# Antibody substitutions at a charged site on ARAP1

This site on human ARAP1 (Arf-GAP with Rho-GAP domain, ANK repeat and PH domain-containing protein 1) mixes acidic and basic side chains with a few hydrophobic ones, spread over helices and a loop. A binder has to make up for the water it displaces from these groups while accommodating both signs of charge in a small area.

Target sequence: ASMGDTLSEQQLGDSDIPVIVYRCVDYITQCGLTSEGIYRKCGQTSKTQRLLESLRQDARSVHLKEGEQHVDDVSSALKRFLRDLPDGLFTRAQRLTWLEASEIEDEEEKVSRYRELLVRLPPVNRATVKALISHLYCVQCFSDTNQMNVHNLAIVFGPTLFQTDGQDYKAGRVVEDLINHYVVVF

The binder is an antibody Fv, which starts as: VH: QVQLQESGPGLVKPSQTLSLTCSFSGFSLSTYGVGVGWIRQPSGKGLEWLAHIYWDDDKYYNPSLKSRLTISKDTSKNQVSLKITSVTAADTAVYFCAHRGWYTGYFDYWGQGTLVTVSS VL: DIQMTQSTSSLSASVGDRVTITCRASQSIRSSLSWYQQKPGKAVKLLIYYASSLESGVPSRFSGSGSGTDYTLTISSLQQEDFATYFCHQYYRLPYTFGQGTKLEIK

Backbone model:
């Protein structure tokens, strides 16, 4: 059966993480952590489109194979899925509140506020944020090899997750903060 | 209903080129995500993947045989062909073609196979 | 290359028996494993994909389990038409590879 576009319409795994997200994250964790420029590089447009269409159609049936799917095509499919979510990962209703939290000067206050905001997200959104940030934490652990430190990842994922097209410094700050404080926020 | 059928020469002499054709119905190689692969089975032995081709002409070969294999398709005829050059007795096997999806990876529909014997 | 090992080359069993066939991969294949049934003169038939998902039209007496490197196919109550050779197949990493097969014979 075809799946809708919203996060709640996705096939979910055992941990309430959408299977489309899990498939992409799992593949990049296994095959892409040492890939130079992972997430910053774009995949081929047609291959990214094919993958995303298959995952949206039946994510459970898609089994990514080392040697056939390029990691940049998988990373691009994940980014496009997240960017195209109708309500966004952090939800339209809470978007401004998340962006304003990034401006809190006291780090302990900011971390506490992020924990509060996470509780207010719908369960599937919260599980997805945790899974994604956990993954990005792992990616930056390999930054000496893949050249993607926390700042680089924040530049990519800020606009992607908050669906912005201008001054993105707050969106990037949220992502950077969540990665840097992963252990205490989650 | 998905059906595949292999055809081949039956008997081939050593050093010659083995040519196989897979004719199928119930799907088309013009369809997004469709692929066809070749698998062989020597008598009393296991299965060995040889090659597969996708609707967009993307091709994959078993590295142990890559220099001898050529896979091609004719979308208008619903056919996929495999050539194996410089055959030896080790190439004697039943040859199967099978349908696969681009990202599913498993072979969900198979032909009945065609026996090819390499003998002088 | 990932080697797929079916440690038992043949099994003898009677109609009604519970049969388990094992398959071990030389490294993790992350459940990208399928099981096939082969009978002489017939097309190979897909039974199980993604380690445990039953293909449409396959009787529910067939089931698959396992993860990582160790996988099993189970037939809960063997029927006369189930006497065949069973192969596991990994489709995680090229080149894709098959187990050597396990022949299920009448006792």
């Amino acid at each position: 059966a075809s799946m809708g576009d919203t996060l709640s319409e996705q096939q979910l795994g055992d941990s309430d993480i959408p299977v489309i997200v899990y498939r992409c994250v799992d593949y990049i964790t296994q095959c892409g952590l040492t890939s130079e420029g992972i997430y910053r590089k774009c995949g081929q447009t047609s291959k990214t489109q094919r993958l995303l269409e298959s995952l949206r159609q039946d994510a459970r049936s898609v089994h990514l194979k080392e040697g056939e799917q390029h990691v940049d095509d998988v990373s691009s499919a994940l980014k496009r899925f997240l960017r195209d979510l109708p309500d966004g990962l952090f939800t339209r209703a809470q978007r401004l509140t998340w962006l304003e939290a990034s401006e809190i000067e006291d780090e302990e206050e900011k971390v506490s506020r992020y924990r509060e905001l996470l509780v207010r997200l719908p369960p599937v959104n919260r599980a997805t944020v945790k899974a994604l940030i956990s993954h990005l934490y792992c990616v930056q652990c390999f930054s000496d090899t893949n050249q993607m430190n926390v700042h680089n990842l924040a530049i990519v994922f800020g606009p992607t997750l908050f669906q912005t097209d201008g001054q993105d410094y707050k969106a990037g700050r949220v992502v950077e903060d969540l990665i840097n404080h992963y252990v205490v926020v989650f | 209903q998905v059906q595949l059928q292999e055809s081949g020469p039956g008997l081939v002499k050593p050093s010659q080129t083995l040519s196989l054709t897979c004719s199928f119905s119930g799907f088309s190689l013009s369809t997004y995500g469709v692929g066809v692969g070749w698998i062989r089975q020597p008598s009393g032995k296991g299965l060995e993947w040889l090659a597969h081709i996708y609707w967009d002409d993307d091709k994959y070969y078993n590295p142990s045989l890559k220099s001898r294999l050529t896979i091609s398709k004719d979308t208008s005829k619903n056919q996929v062909s495999l050539k194996i050059t410089s055959v030896t007795a080790a190439d004697t096997a039943v040859y199967f073609c099978a349908h696969r999806g681009w990202y599913t990876g498993y072979f969900d529909y198979w032909g009945q196979g065609t026996l090819v014997t390499v003998s002088s | 290359d990932i080697q797929m090992t079916q440690s038992t080359s043949s099994l003898s069993a009677s109609v009604g028996d519970r049969v388990t066939i094992t398959c071990r991969a030389s490294q993790s294949i992350r459940s990208s494993l399928s099981w096939y049934q082969q009978k002489p003169g017939k097309a190979v038939k897909l039974l199980i994909y993604y380690a445990s998902s039953l293909e449409s039209g396959v009787p529910s007496r067939f089931s698959g389990s396992g993860s990582g490197t160790d996988y099993t196919l189970t037939i809960s109550s063997l029927q006369q038409e189930d006497f065949a050779t069973y192969f596991c197949h990994q489709y995680y990493r090229l080149p894709y590879t098959f187990g050597q097969g396990t022949k299920l014979e009448i006792k």

All structures and binding effects here are computed predictions, not measurements. Residues are numbered sequentially along each chain, without an antibody numbering scheme. Each design is made from and compared with the reference, the best design so far. The first reference is the starting Fv, which has no reliably modelled position on the target.

Design 1. Light-chain Tyr91→Asp and Leu94→Tyr, both in CDR-L3, are together predicted to leave binding as poor as before. One substitution adds a negative charge and the other a bulky ring. The Fv cannot be placed reliably with or without them, so there are no contacts to explain the result. The pair is dropped.

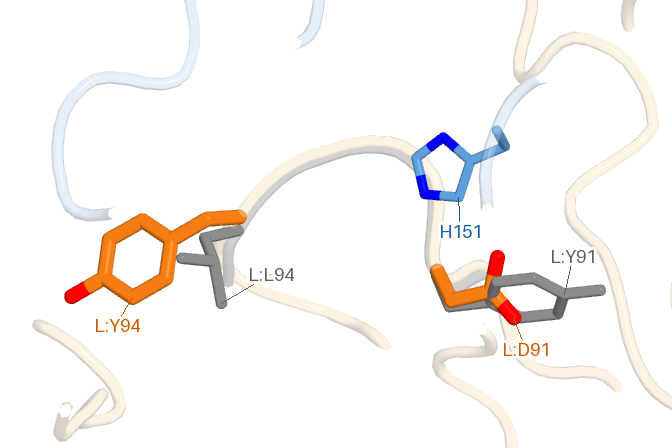
Light-chain Tyr91→Asp and Leu94→Tyr near target His151, with the old binder laid onto the new pose, old side chains in gray, new ones in orange and target residues in blue. Dashes in these pictures mark polar contacts in a single prediction; the text goes by what most predictions agree on, which may be fewer bonds.

Design 2. Light-chain Tyr91→Asp alone is predicted to improve binding. The Fv now takes a defined position, in which Asp91 lies against target Lys65 and forms a salt bridge and a backbone hydrogen bond with it. The carboxylate probably helps anchor the target loop by giving the lysine a countercharge that tyrosine lacks. Design 1 differs only by light-chain Tyr94, which therefore appears to cancel the benefit. Design 2 becomes the reference.

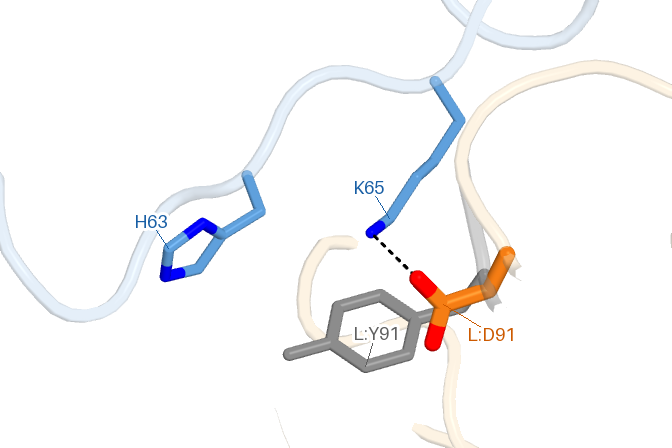
Light-chain Tyr91→Asp beside target His63 and Lys65.

Design 3. Heavy-chain Gly101→Ser in CDR-H3 makes little difference to predicted binding. Neither residue keeps a contact with the target, but the heavy-chain neighbours adjust: Trp102 meets target Ser54 and Thr104 gains a backbone hydrogen bond to target Lys65, while Tyr103 loses touch with target Leu51, Leu64 and Gln69. These changes may offset one another. Glycine stays.

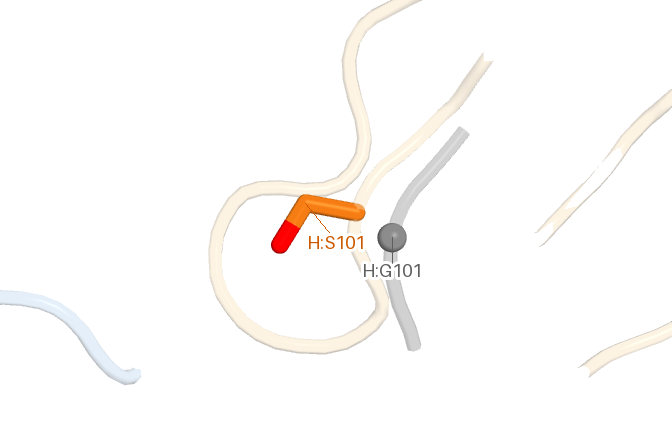
Heavy-chain Gly101→Ser, with no target residue close enough to show.

Design 4. Combining heavy-chain Tyr106→Trp with light-chain Arg30→Tyr and Asp91→Ser is predicted to impair binding. In the reference, light-chain Arg30 in CDR-L1 pairs with target Asp26 and rests on target Gln30, light-chain Asp91 pairs with target Lys65, and heavy-chain Tyr106 has no lasting contact. The new Fv has no dependable placement. Removing two salt-bridging charges is a plausible cause, although no single substitution can be blamed. All three are discarded.

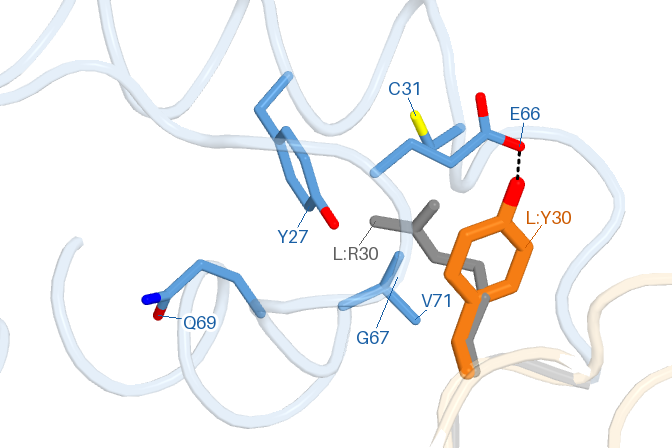
Light-chain Arg30→Tyr, with the old binder laid onto the new pose near target Tyr27, Cys31, Glu66 and Gln69.

Design 5. With heavy-chain Tyr103→Phe in CDR-H3, predicted binding is about the same. Tyrosine lies against target Leu51, Ser54, Val62, Leu64 and Gln69, and its backbone hydrogen-bonds to that of target His63. Phenylalanine keeps this bond and the contacts with Ser54 and Val62. Elsewhere, heavy-chain Trp55 leaves target Arg50, and light-chain Tyr50 loses a hydrogen bond to the backbone of target Ser61. The hydroxyl seems dispensable, but removing it offers no advantage, and the reference stands.

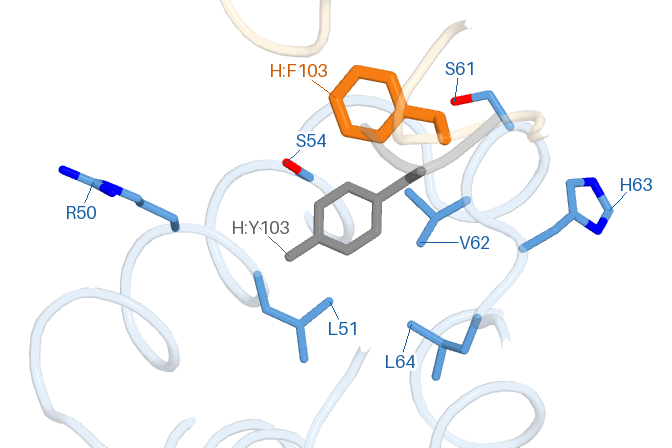
Heavy-chain Tyr103→Phe among target Leu51, Ser54, Val62, His63 and Leu64.

Design 6. Heavy-chain Arg100→Lys, also in CDR-H3, is predicted to impair binding. Arginine forms a salt bridge with target Glu68, whereas the lysine version of the Fv finds no clear position. Positive charge alone is apparently insufficient. Arginine's longer reach and flat guanidinium group may suit the glutamate better, or may support the shape of CDR-H3. Arginine is retained.

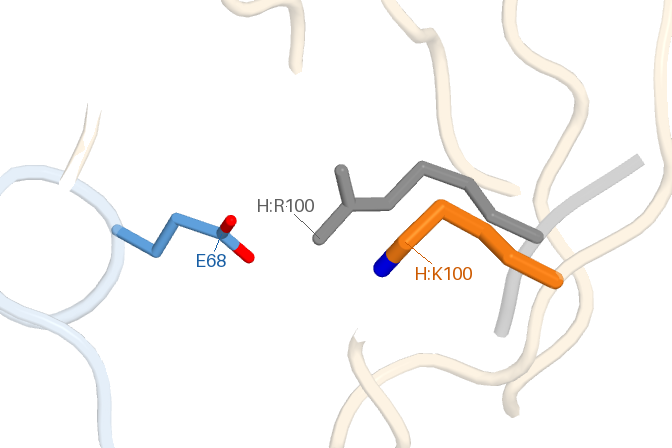
Heavy-chain Arg100→Lys beside target Glu68.

Design 7. Heavy-chain Tyr103→Leu and light-chain Arg93→Asn are jointly predicted to improve binding. Leucine keeps the backbone bond to target His63 and fits against target Leu51, Val62 and Gln69. Asparagine only grazes target Glu66, with which arginine forms a salt bridge. Also lost are the hydrogen bonds from heavy-chain Tyr60 and light-chain Leu94 to the target backbone at Glu68 and Glu66, respectively, and the contact of light-chain Tyr96 with target Lys65. These losses do not explain the gain. Leucine may fit its partly hydrophobic patch better than a ring does, but its effect is not isolated. Both substitutions enter the reference.

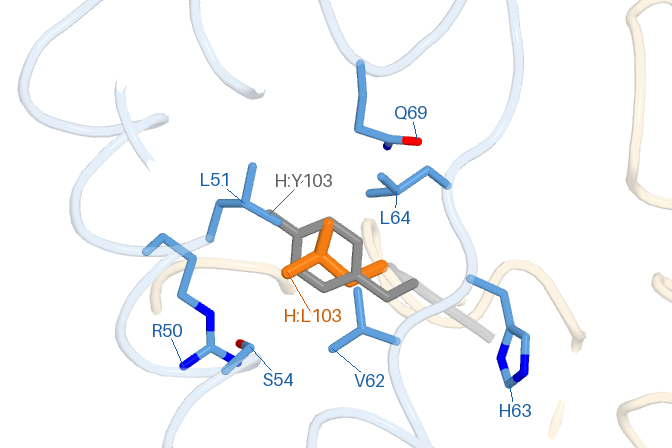
Heavy-chain Tyr103→Leu among target Leu51, Val62, His63 and Gln69.

Design 8. Heavy-chain Asp56→Asn in CDR-H2, together with the light-chain reversion Asn93→Arg, is predicted to improve binding. Arginine again lies against target Glu66 and pairs with its charge, while light-chain Leu94 regains its backbone bond to that residue and touches target Glu68. Heavy-chain Asn56 brushes target Arg50, where aspartate has no lasting contact, and heavy-chain Asp58 loses a salt bridge to target Lys47. The restored CDR-L3 contacts could account for the gain, though removing the CDR-H2 charge may also contribute. Both are carried forward.

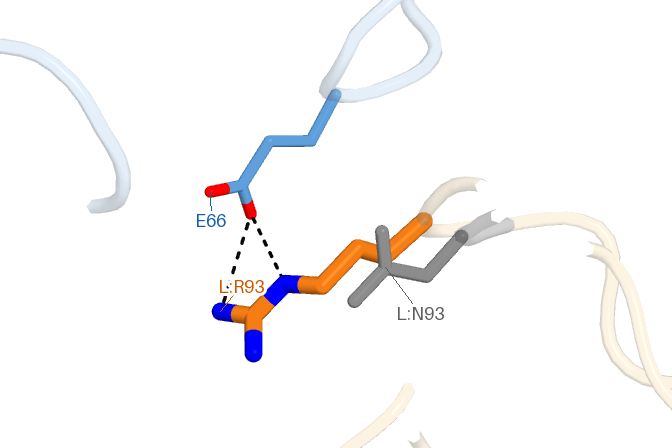
Light-chain Asn93→Arg beside target Glu66.

Design 9. Heavy-chain Leu103→Asp is predicted to impair binding severely. Leucine sits against target Leu51, Val62 and Gln69, and with aspartate the Fv can no longer be placed with confidence. Burying a carboxylate there would probably cost its surrounding water without supplying a countercharge. This fits the tolerance of the position for tyrosine, phenylalanine and leucine, which all offer nonpolar surface. Leucine stays.

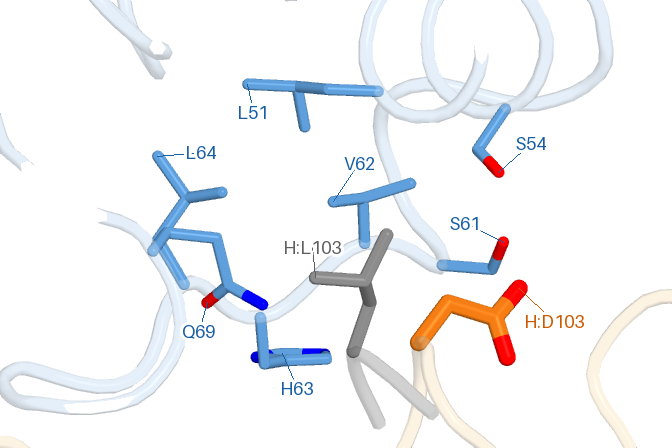
Heavy-chain Leu103→Asp among target Leu51, Val62, His63 and Gln69.

Design 10. Heavy-chain Asn56→Asp with light-chain Ser34→Asn and Ser53→Asn is predicted to impair binding, though with some doubt. Heavy-chain Asp56 trades a glancing contact with target Arg50 for a salt bridge to target Lys47, which heavy-chain Asp58 also engages. The light-chain positions, in CDR-L1 and CDR-L2, have no steady partner on the target before or after. The contacts do not explain a decline, and they show that added salt bridges need not mean a better design. The reference is unchanged.

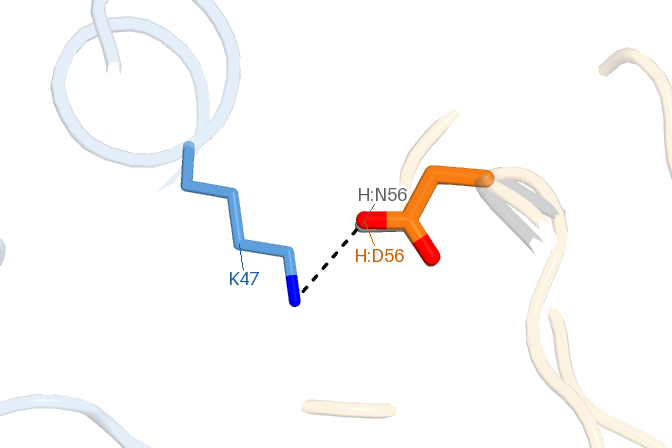
Heavy-chain Asn56→Asp near target Lys47, with the old binder laid onto the new pose.

Design 11. In CDR-L1, light-chain Ser32→Asn is predicted to improve binding. Serine scarcely reaches target Lys65, whereas asparagine forms a hydrogen bond with it. The longer amide side chain probably closes the gap, giving another polar partner to the lysine already held by light-chain Asp91. This design becomes the reference.

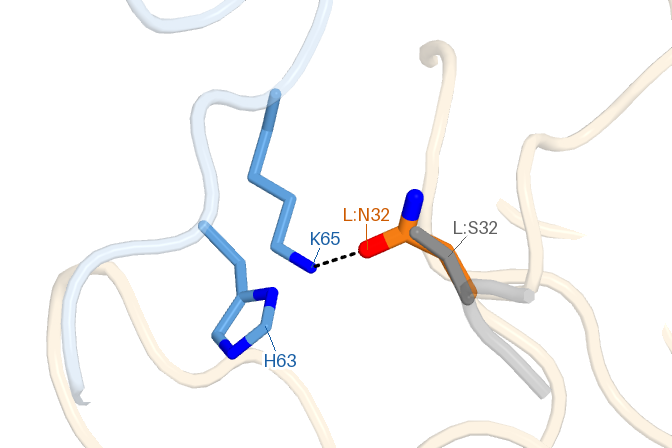
Light-chain Ser32→Asn beside target His63 and Lys65.

Design 12. Heavy-chain Asn56→Asp and Asp58→Glu, combined with light-chain Asn32→Ser, are predicted to impair binding greatly. Both heavy-chain acids pair with target Lys47, replacing the salt bridge from Asp58 to target Arg50, and serine loses the hydrogen bond to target Lys65. The Fv shifts and gives up backbone-mediated bonds between heavy-chain Tyr32 and target Arg50, light-chain Asp91 and target Lys65, and light-chain Leu94 and target Glu66. Attraction toward Lys47 and a looser hold on the target loop may act together. None of the substitutions is kept.

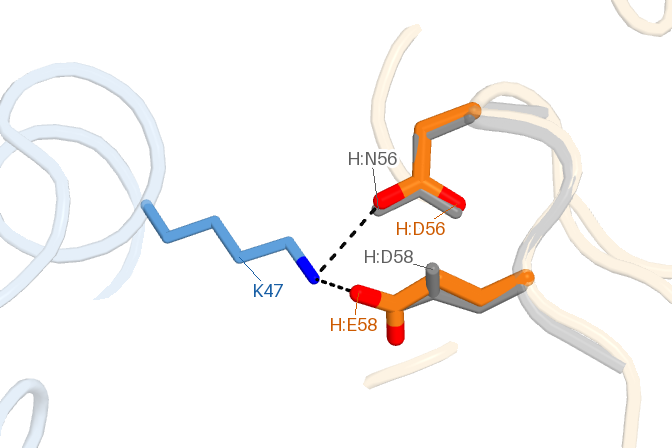
Heavy-chain Asn56→Asp and Asp58→Glu near target Lys47, with the old binder laid onto the new pose.

Design 13. Light-chain Leu94→Asn leaves predicted binding essentially level. Leucine makes a backbone bond with target Glu66 and covers target Gly67 and Glu68, while asparagine only skims Glu66. Light-chain Tyr50 gains a hydrogen bond to the backbone of target Ser61, which may compensate. Taken with design 1, this suggests that light-chain position 94 accepts a modest polar residue more readily than a large ring. Leucine remains.

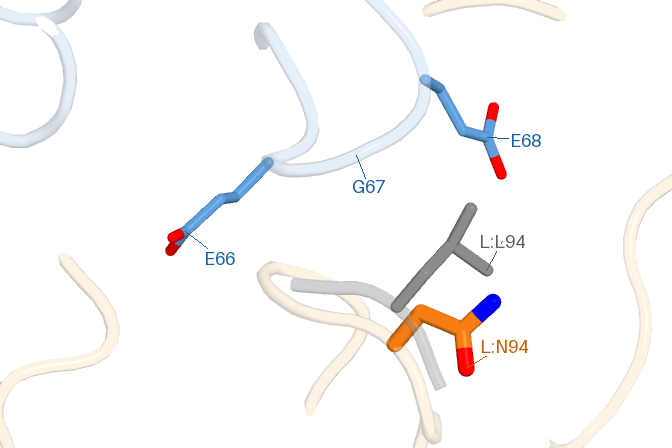
Light-chain Leu94→Asn beside target Glu66, Gly67 and Glu68.

Design 14. For light-chain Ser28→Asp in CDR-L1, the prediction is no appreciable change in binding. Neither side chain engages the target steadily, so the added charge probably stays in solvent. Heavy-chain Trp102 picks up a contact with target Ser54 to no evident benefit. The substitution is not adopted.

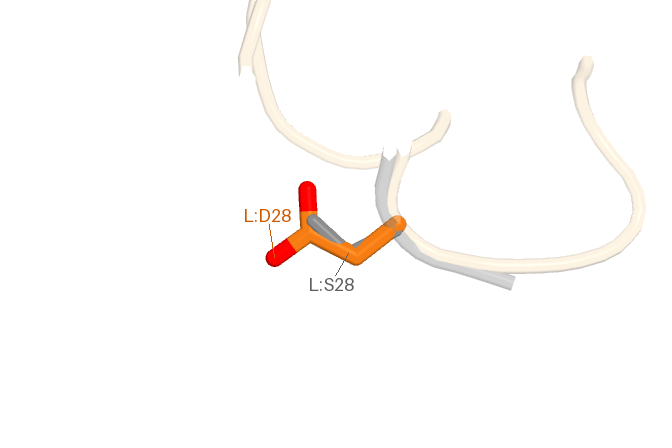
Light-chain Ser28→Asp, with no target residue close enough to show.

Design 15. Heavy-chain Asn56→Asp and Leu103→Ile, with light-chain Asn32→Ser, are predicted to impair binding sharply. In the reference, these positions respectively brush target Arg50, fit against target Val62 and Gln69, and hydrogen-bond to target Lys65. The altered Fv has no reliable placement. Isoleucine branches next to the backbone and might disturb the bond to target His63, but the other two substitutions also occur in design 12, so isoleucine cannot be singled out. The reference stands.

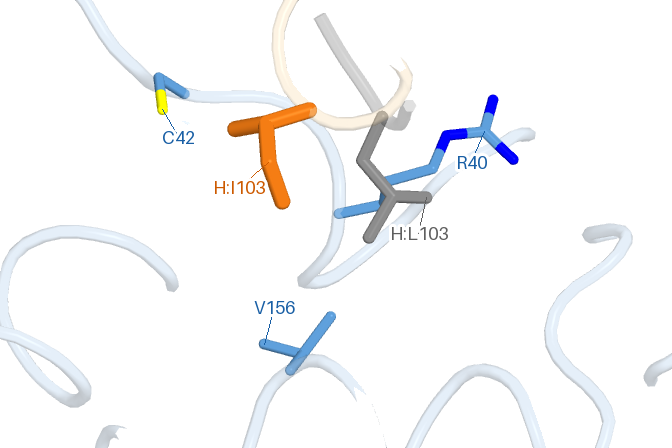
Heavy-chain Leu103→Ile, with the old binder laid onto the new pose near target Arg40, Cys42 and Val156.

Design 16. Light-chain Ser28→Asp and His89→Gln together have little predicted effect on binding. Neither position holds a target contact before or after. Light-chain Tyr96 gains a contact with target Lys65, while heavy-chain Tyr32 loses its bond to the backbone of target Arg50 and heavy-chain Arg100 its salt bridge to target Glu68. Tolerance of that last loss suggests that design 6 reflects more than the salt bridge alone. Neither substitution is kept.

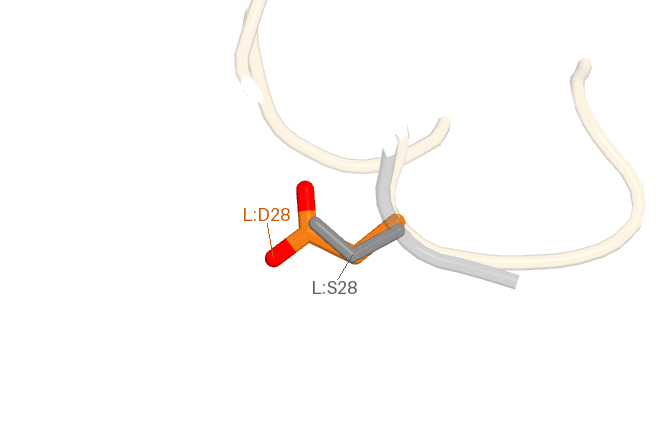
Light-chain Ser28→Asp, with no target residue within drawing range.

## The resulting Fv

Design 11 is the best overall, carrying heavy-chain Asp56→Asn and Tyr103→Leu and light-chain Ser32→Asn and Tyr91→Asp. It is predicted to bind far better than the starting Fv, and its interface is modelled with moderate confidence.

Final sequence: VH: QVQLQESGPGLVKPSQTLSLTCSFSGFSLSTYGVGVGWIRQPSGKGLEWLAHIYWNDDKYYNPSLKSRLTISKDTSKNQVSLKITSVTAADTAVYFCAHRGWLTGYFDYWGQGTLVTVSS VL: DIQMTQSTSSLSASVGDRVTITCRASQSIRSNLSWYQQKPGKAVKLLIYYASSLESGVPSRFSGSGSGTDYTLTISSLQQEDFATYFCHQDYRLPYTFGQGTKLEIK

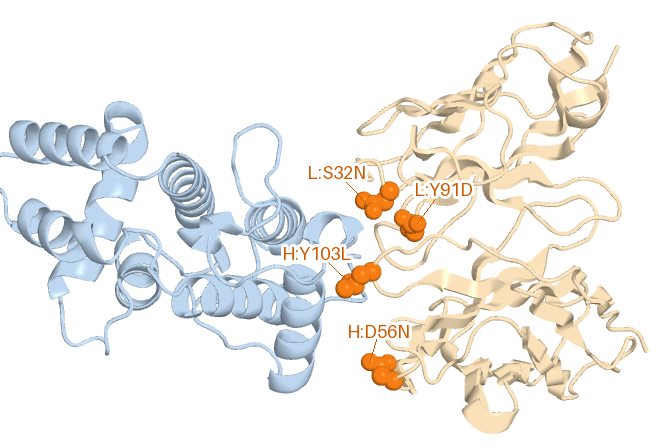
The final complex, with the target in pale blue, the binder in pale orange and the side chains that differ from the start as orange spheres.

## What this target wants from a binder

The predictions favor matching each charge on the target loop. Target Lys65 takes an aspartate at light-chain 91 and an asparagine at light-chain 32, the two substitutions that help when made alone. Target Glu66 pairs with light-chain Arg93 and bonds to the CDR-L3 backbone. Target Glu68 receives hydrogen bonds from heavy-chain His52 and Tyr54 and light-chain Tyr96, and pairs with heavy-chain 100, where arginine is preferred to lysine.

Heavy-chain 103 is best served by an uncharged, largely nonpolar side chain such as leucine, lying against target Val62 with its backbone bonded to target His63. On the helices, light-chain Arg30 pairs with target Asp26 and heavy-chain Asp58 with target Arg50, although neither is tested alone.

The predictions argue against aspartate at heavy-chain 103, tyrosine at light-chain 94 and combinations that strip partners from target Lys65. Designs that add CDR-H2 salt bridges to target Lys47, or change only residues that do not touch the target, bring no predicted gain.